The target is a PilZ domain-containing protein from Oricola, possibly a single domain of a longer chain. The site runs across several strands, their neighbouring loops and a helix near the C-terminus, and the binder is a nanobody.

Target sequence: MDQRSATRHDARMFIKIRNGTYDQGAMVVDISRTGMGVEMHDTRNMRIGDRVEVHSEKLGFLNGQIRWVRGNRLGILFDMNSNNAAKIAGFFKYYHR

Starting nanobody: QVQLQESGGGLVQAGGSLRLSCAASGTLFSAVARGWYRQAPGKERELVAGIDRGGETLYADSVKGRFTISRDNAKNTVYLQMNSLKPEDTAVYYCAVYKLVLDGTIRLYPYWGQGTQVTVSS

Numbering is sequential along each chain, not by an antibody scheme. All the structures and changes in binding here come from computation, not from experiment.

## Step 1: positions 56, 105 and 107

The nanobody changes E to F at position 56, T to V at 105 and R to M at 107. E56, in CDR2, forms a salt bridge with target R12 but lies near the like charge of target E57. In CDR3, T105 makes a backbone hydrogen bond with target H96, and R107 rests on target D30.

The combination is predicted to be very harmful, with no reliable docking. Removing two charges beside oppositely charged partners may contribute.

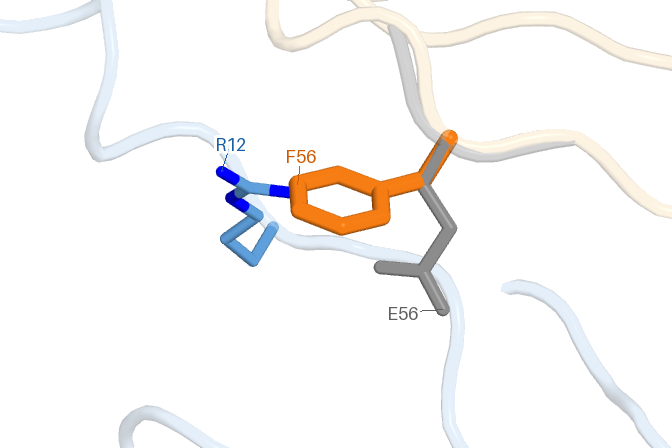
E to F at position 56 near target R12, overlaid on the earlier pose, with the old side chain gray, the new one orange and target residues blue. Here and below, any dashes link polar atoms that lie close in one sampled model; only those that persist from model to model count as bonds in the text.

## Step 2: positions 102, 105 and 107

Three CDR3 mutations come together: L to N at position 102, T to N at 105 and R to M at 107. L102 lies against the target's helix at Y95 and H96, while T105 and R107 meet target H96 and D30.

These are predicted to be harmful. N102 only grazes target H96, N105 shifts to target S32, and M107 stays on target D30. A loosened hold on the helix is a plausible cause.

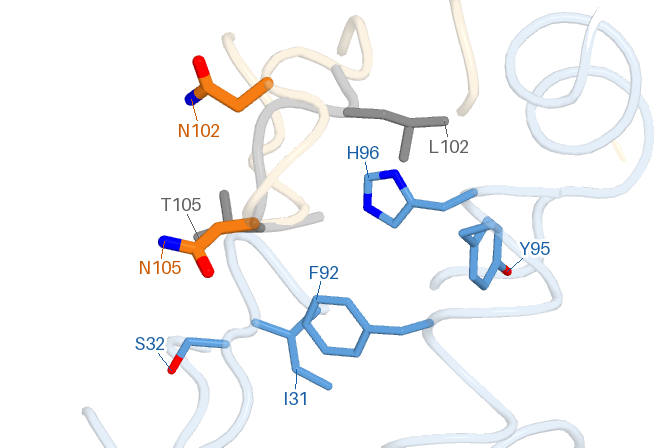
T to N at position 105 and L to N at 102, with target S32, Y95 and H96.

## Step 3: position 53

The mutation is R to S at position 53 in CDR2, where arginine just brushes target T7 and H9.

It is predicted to be helpful and gives a new best design so far. S53 hydrogen-bonds to the backbone of target A11. A short polar side chain probably fits this arginine-rich loop better than a long, positive one.

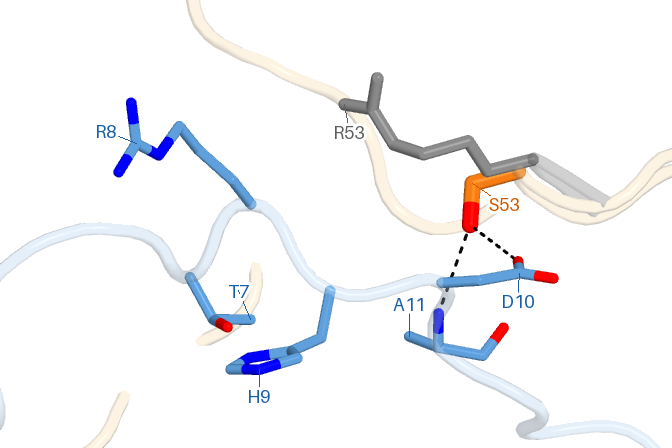
R to S at position 53, beside target T7 through A11.

## Step 4: position 102

Next is L to V at position 102, where leucine contacts target Y95 and H96.

The swap is predicted to be harmless but no improvement, so leucine stays. V102 hardly reaches target Y95, suggesting that leucine's full bulk is dispensable.

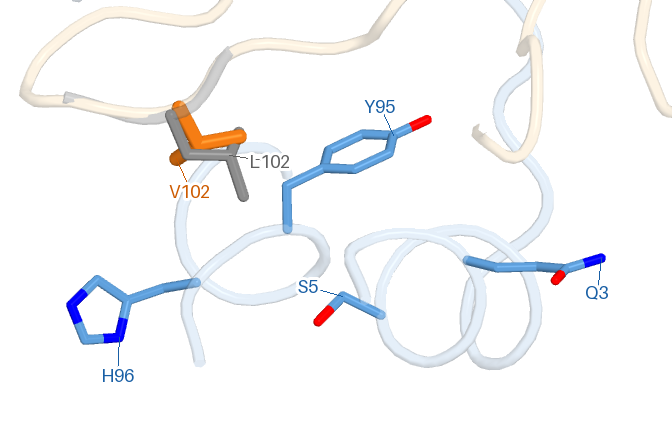
L to V at position 102, with target Y95 and H96.

## Step 5: positions 32, 53 and 54

This step combines V to F at position 32 in CDR1, S to A at 53 and G to V at 54. V32 and S53 both engage target A11, and G54 skims target R12.

The set is predicted to be harmful. F32 spreads over target D10, A11 and M13, and V54 leans on target R12, but A53 cannot make serine's hydrogen bond. The added bulk may not repay that loss.

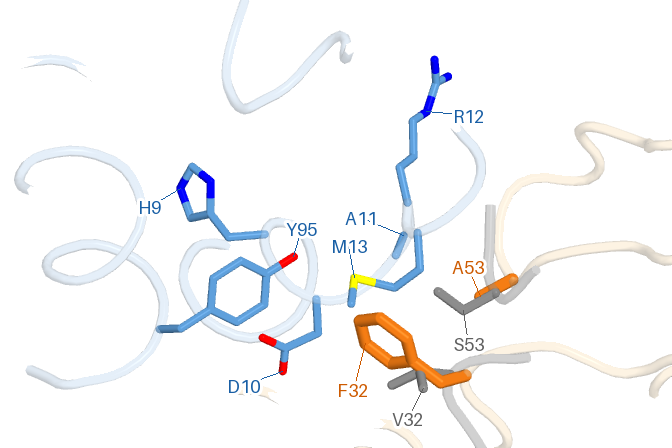
V to F at position 32 and S to A at 53, along target H9 through M13.

## Step 6: position 100

The nanobody changes L to G at position 100, a CDR3 residue that sits against target Y95.

This mutation is predicted to be very harmful. G100 keeps no lasting contact with the target. It probably costs hydrophobic packing on the tyrosine ring, and may also make CDR3 floppier.

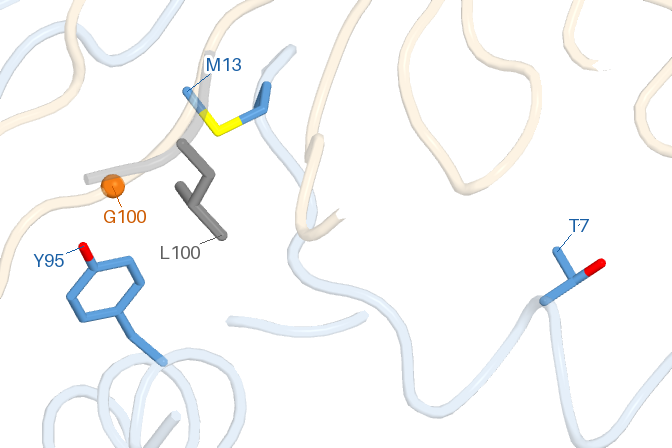
L to G at position 100, with target M13 and Y95.

## Step 7: positions 50, 104 and 107

The mutations are G to K at position 50, G to A at 104 and R to Y at 107. G50 lightly touches target F14, G104 grazes target F92 and H96, and R107 lies on target D30.

Together they are predicted to be strongly harmful, and the nanobody finds no convincing position. Either glycine may occupy a tight spot, but no contacts are available to show it.

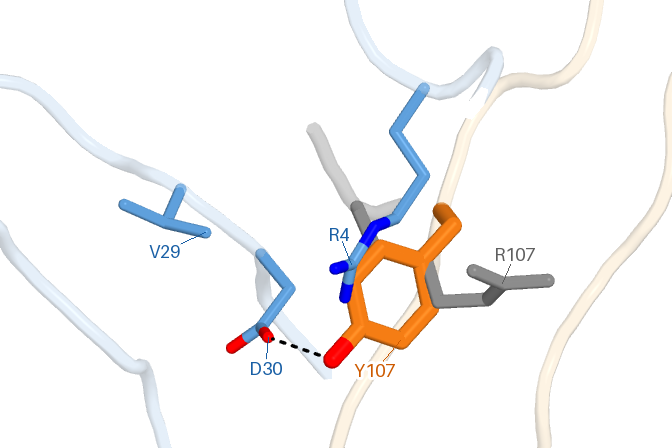
R to Y at position 107, near target V29 and D30.

## Step 8: position 52

Here the change is D to L at position 52, where the CDR2 aspartate packs against target F14.

Although leucine looks a natural partner for phenylalanine, it is predicted to be very harmful, leaving no dependable model of the complex. Aspartate may be needed to shape CDR2 or to hydrogen-bond with nearby target backbone.

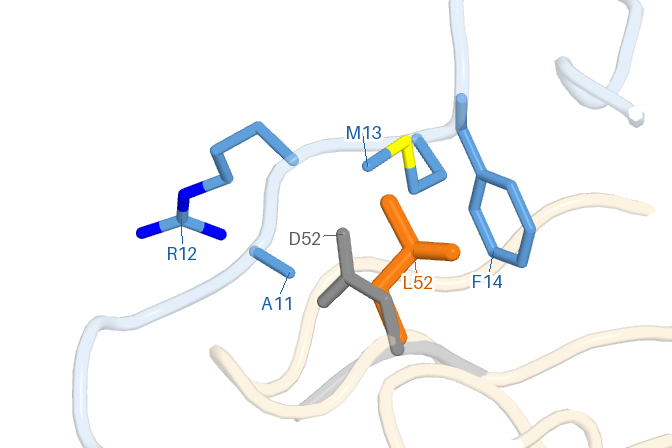
D to L at position 52, overlaid on the earlier pose beside target A11 through F14.

## Step 9: position 51

One residue earlier comes I to F at position 51. The isoleucine makes only glancing contact with target F14.

The mutation is predicted to be severely harmful, and docking becomes uncertain. This position usually points into a nanobody's core, so a larger ring could distort CDR2 from within.

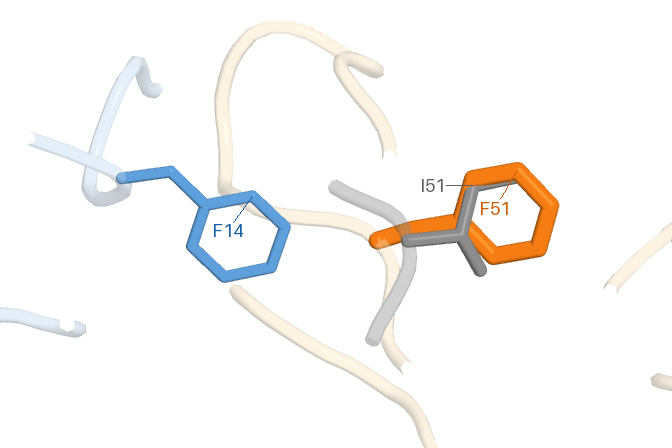
I to F at position 51, overlaid on the earlier pose near target F14.

## Step 10: positions 53, 102 and 103

This step makes S to L at position 53, L to F at 102 and D to N at 103. S53 bonds to the backbone of target A11, L102 covers target Y95 and H96, and D103 brushes target H96.

The trio is predicted to be harmful. L53 moves to target R8, F102 meets target F92 and H96, and N103 has no persistent partner. As in step 5, losing serine's hydrogen bond is one possible reason.

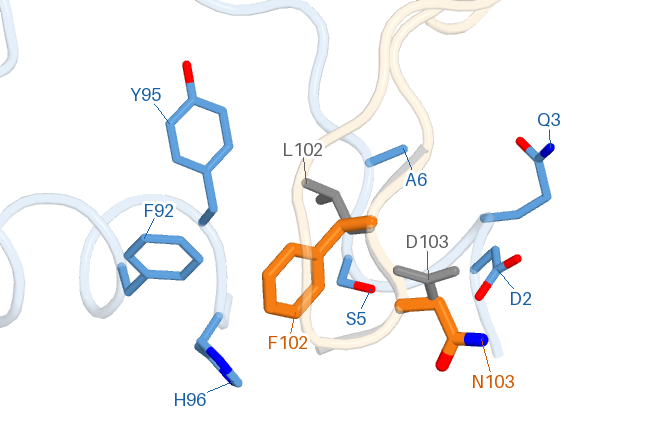
L to F at position 102 and D to N at 103, with target F92, Y95 and H96.

## Step 11: positions 54, 98 and 102

Now come G to E at position 54, Y to I at 98 and L to M at 102. G54 skims target R12, Y98 rests on target M27, and L102 lies on the target's helix.

The result is predicted to be very harmful, with no trustworthy binding arrangement. Losing the aromatic ring against methionine, or glycine's freedom in the CDR2 turn, could explain it.

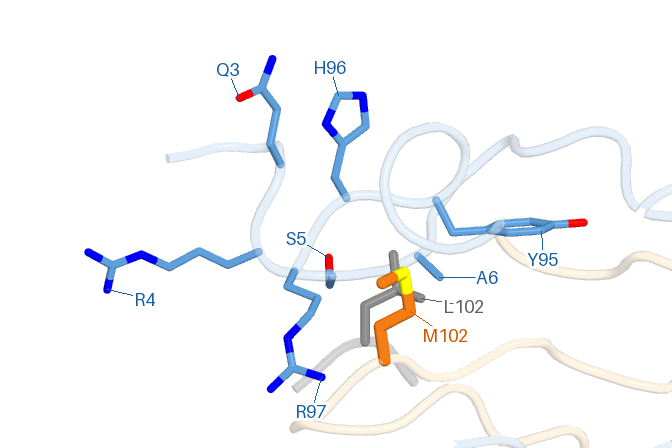
L to M at position 102, near target Y95 and H96.

## Step 12: positions 50, 98 and 106

The mutations are G to R at position 50, Y to Q at 98 and I to E at 106. G50 borders target F14, and Y98 contacts target M27. I106 pairs its backbone with target I31 and nestles among target F91, F92, Y95 and H96.

This set is predicted to be strongly harmful, and no clear docking emerges. Burying a carboxylate in that aromatic cluster should be costly, though the other mutations may share the blame.

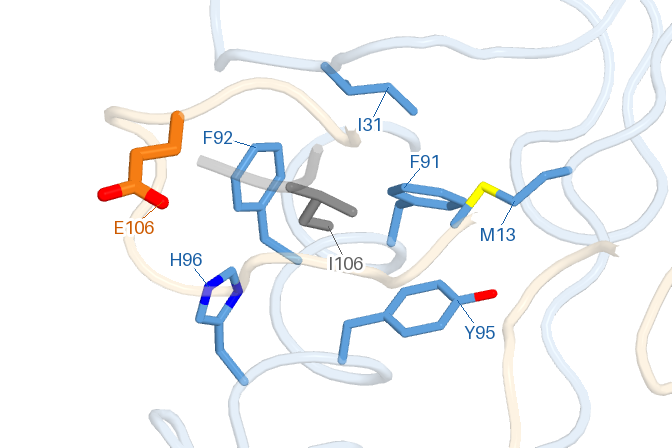
I to E at position 106, overlaid on the earlier pose among target I31, F91, F92, Y95 and H96.

## Step 13: positions 52, 54 and 55

CDR2 takes D to Y at position 52, G to L at 54 and G to Y at 55. D52 contacts target F14, G54 grazes target R12, and G55 has no regular partner.

The combination is predicted to be very harmful, and the complex cannot be modelled with confidence. Three bulky side chains probably overload a compact turn.

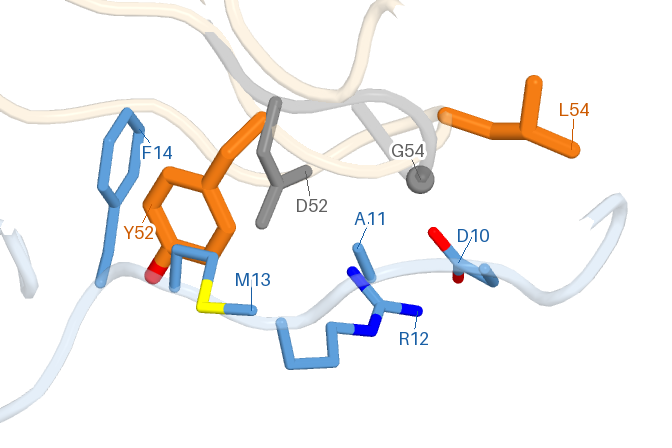
D to Y at position 52 and G to L at 54, overlaid on the earlier pose beside target D10 through F14.

## Step 14: positions 29, 33 and 100

This step brings F to E at position 29, A to V at 33 and L to I at 100. In the best design so far, F29 makes no consistent contact, A33 touches target F14, and L100 packs against target Y95.

Together they are predicted to be helpful, and all are carried forward. V33 now contacts target M13, F14 and M27, I100 bridges target M13 and Y95, and E29 just reaches target R8. Better filling of the hydrophobic patch is a likely reason, though no mutation is tested alone.

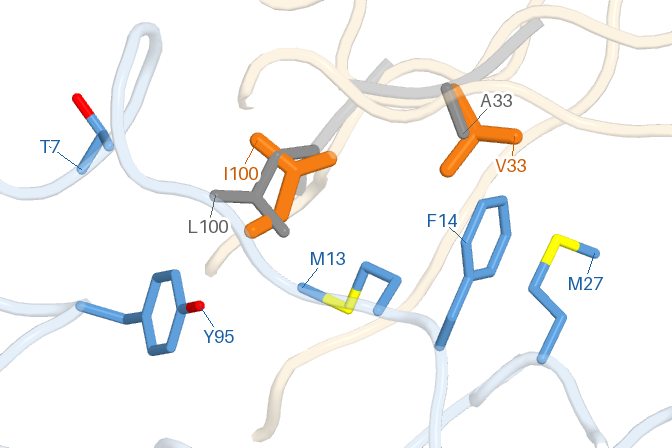
L to I at position 100 and A to V at 33, with target M13, F14, M27 and Y95.

## Step 15: positions 57, 102 and 103

The nanobody changes T to I at position 57, L to V at 102 and D to G at 103. T57 brushes target F14, L102 contacts target Y95 and H96, and D103 grazes target H96.

These are predicted to be helpful, making this the best design so far. I57 still only brushes target F14, V102 keeps both helix contacts, and G103 gains a backbone hydrogen bond with target H96. In CDR2, D52 and G54 now bond to the backbone of target M13 and A11, respectively. Since valine alone made little difference earlier, the new hydrogen bonds may account for the gain.

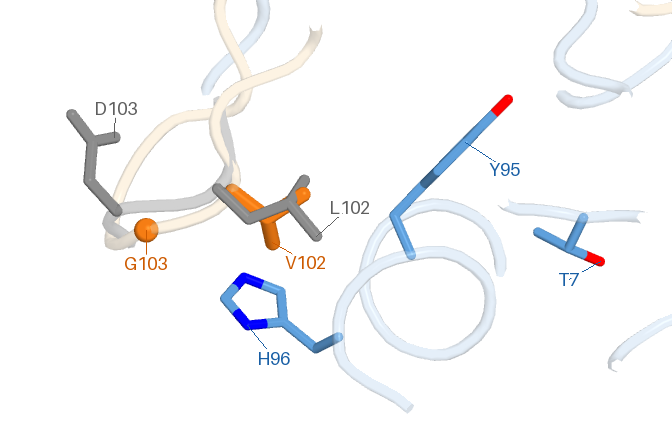
L to V at position 102 and D to G at 103, beside target Y95 and H96.

## Step 16: positions 30, 33 and 103

The mutations are S to A at position 30, V to T at 33 and G to D at 103. S30 has no stable contact, V33 sits on target M13, F14 and M27, and G103 bonds to target H96.

The set is predicted to be very harmful. A30 remains free, T33 keeps only target F14, and D103 loses the hydrogen bond. V32 and G54 also let go of target A11. A hydroxyl in the hydrophobic patch and a less flexible CDR3 tip could both contribute.

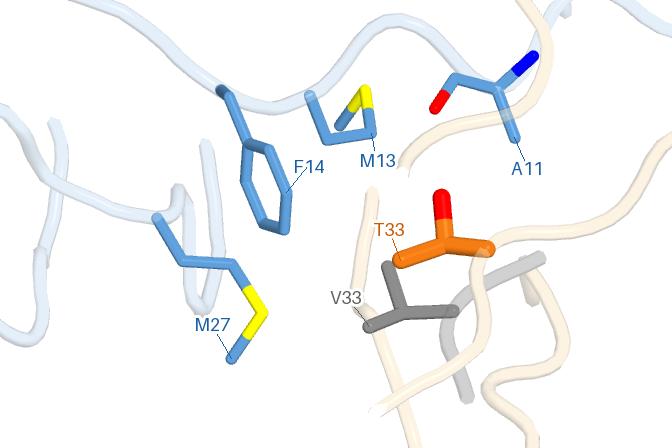
V to T at position 33, with target M13, F14 and M27.

## The resulting design

The best design overall comes from step 15 and carries the mutations of steps 3, 14 and 15. Its interface is modelled with confidence, and it is predicted to bind much better than the starting nanobody.

Final nanobody: QVQLQESGGGLVQAGGSLRLSCAASGTLESAVVRGWYRQAPGKERELVAGIDSGGEILYADSVKGRFTISRDNAKNTVYLQMNSLKPEDTAVYYCAVYKIVVGGTIRLYPYWGQGTQVTVSS

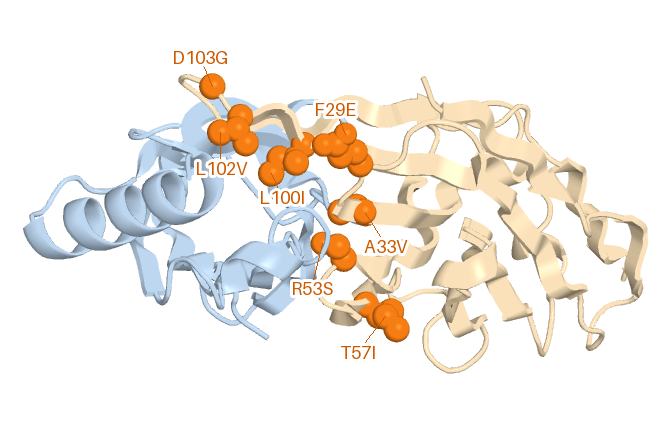
The final complex, with the target pale blue, the nanobody pale orange and side chains that differ from the start as orange spheres.

## What this target wants

The predictions favor a CDR3 that pairs its backbone with the target's strand, I106 with target I31 and L108 with target V29. Hydrophobic side chains at nanobody positions 100, 102 and 106 cover the target's aromatic helix, and G103 bonds to target H96. The target's M13, F14 and M27 patch suits nonpolar or aromatic partners, supplied by V33, L58, Y98 and L108. Against the target's loop around A11, the models prefer small hydrogen-bonding residues: D52, S53 and G54. The framework adds hydrogen bonds from Y37 to target E39 and from E46 to target H41.

The single mutations argue against leucine at nanobody position 52, phenylalanine at 51 and glycine at 100. Less certainly, because the evidence comes from combinations, the predictions favor keeping G50, Y98 and R107, keeping bulk out of the CDR2 turn, and avoiding polar or charged side chains at 33 and 106.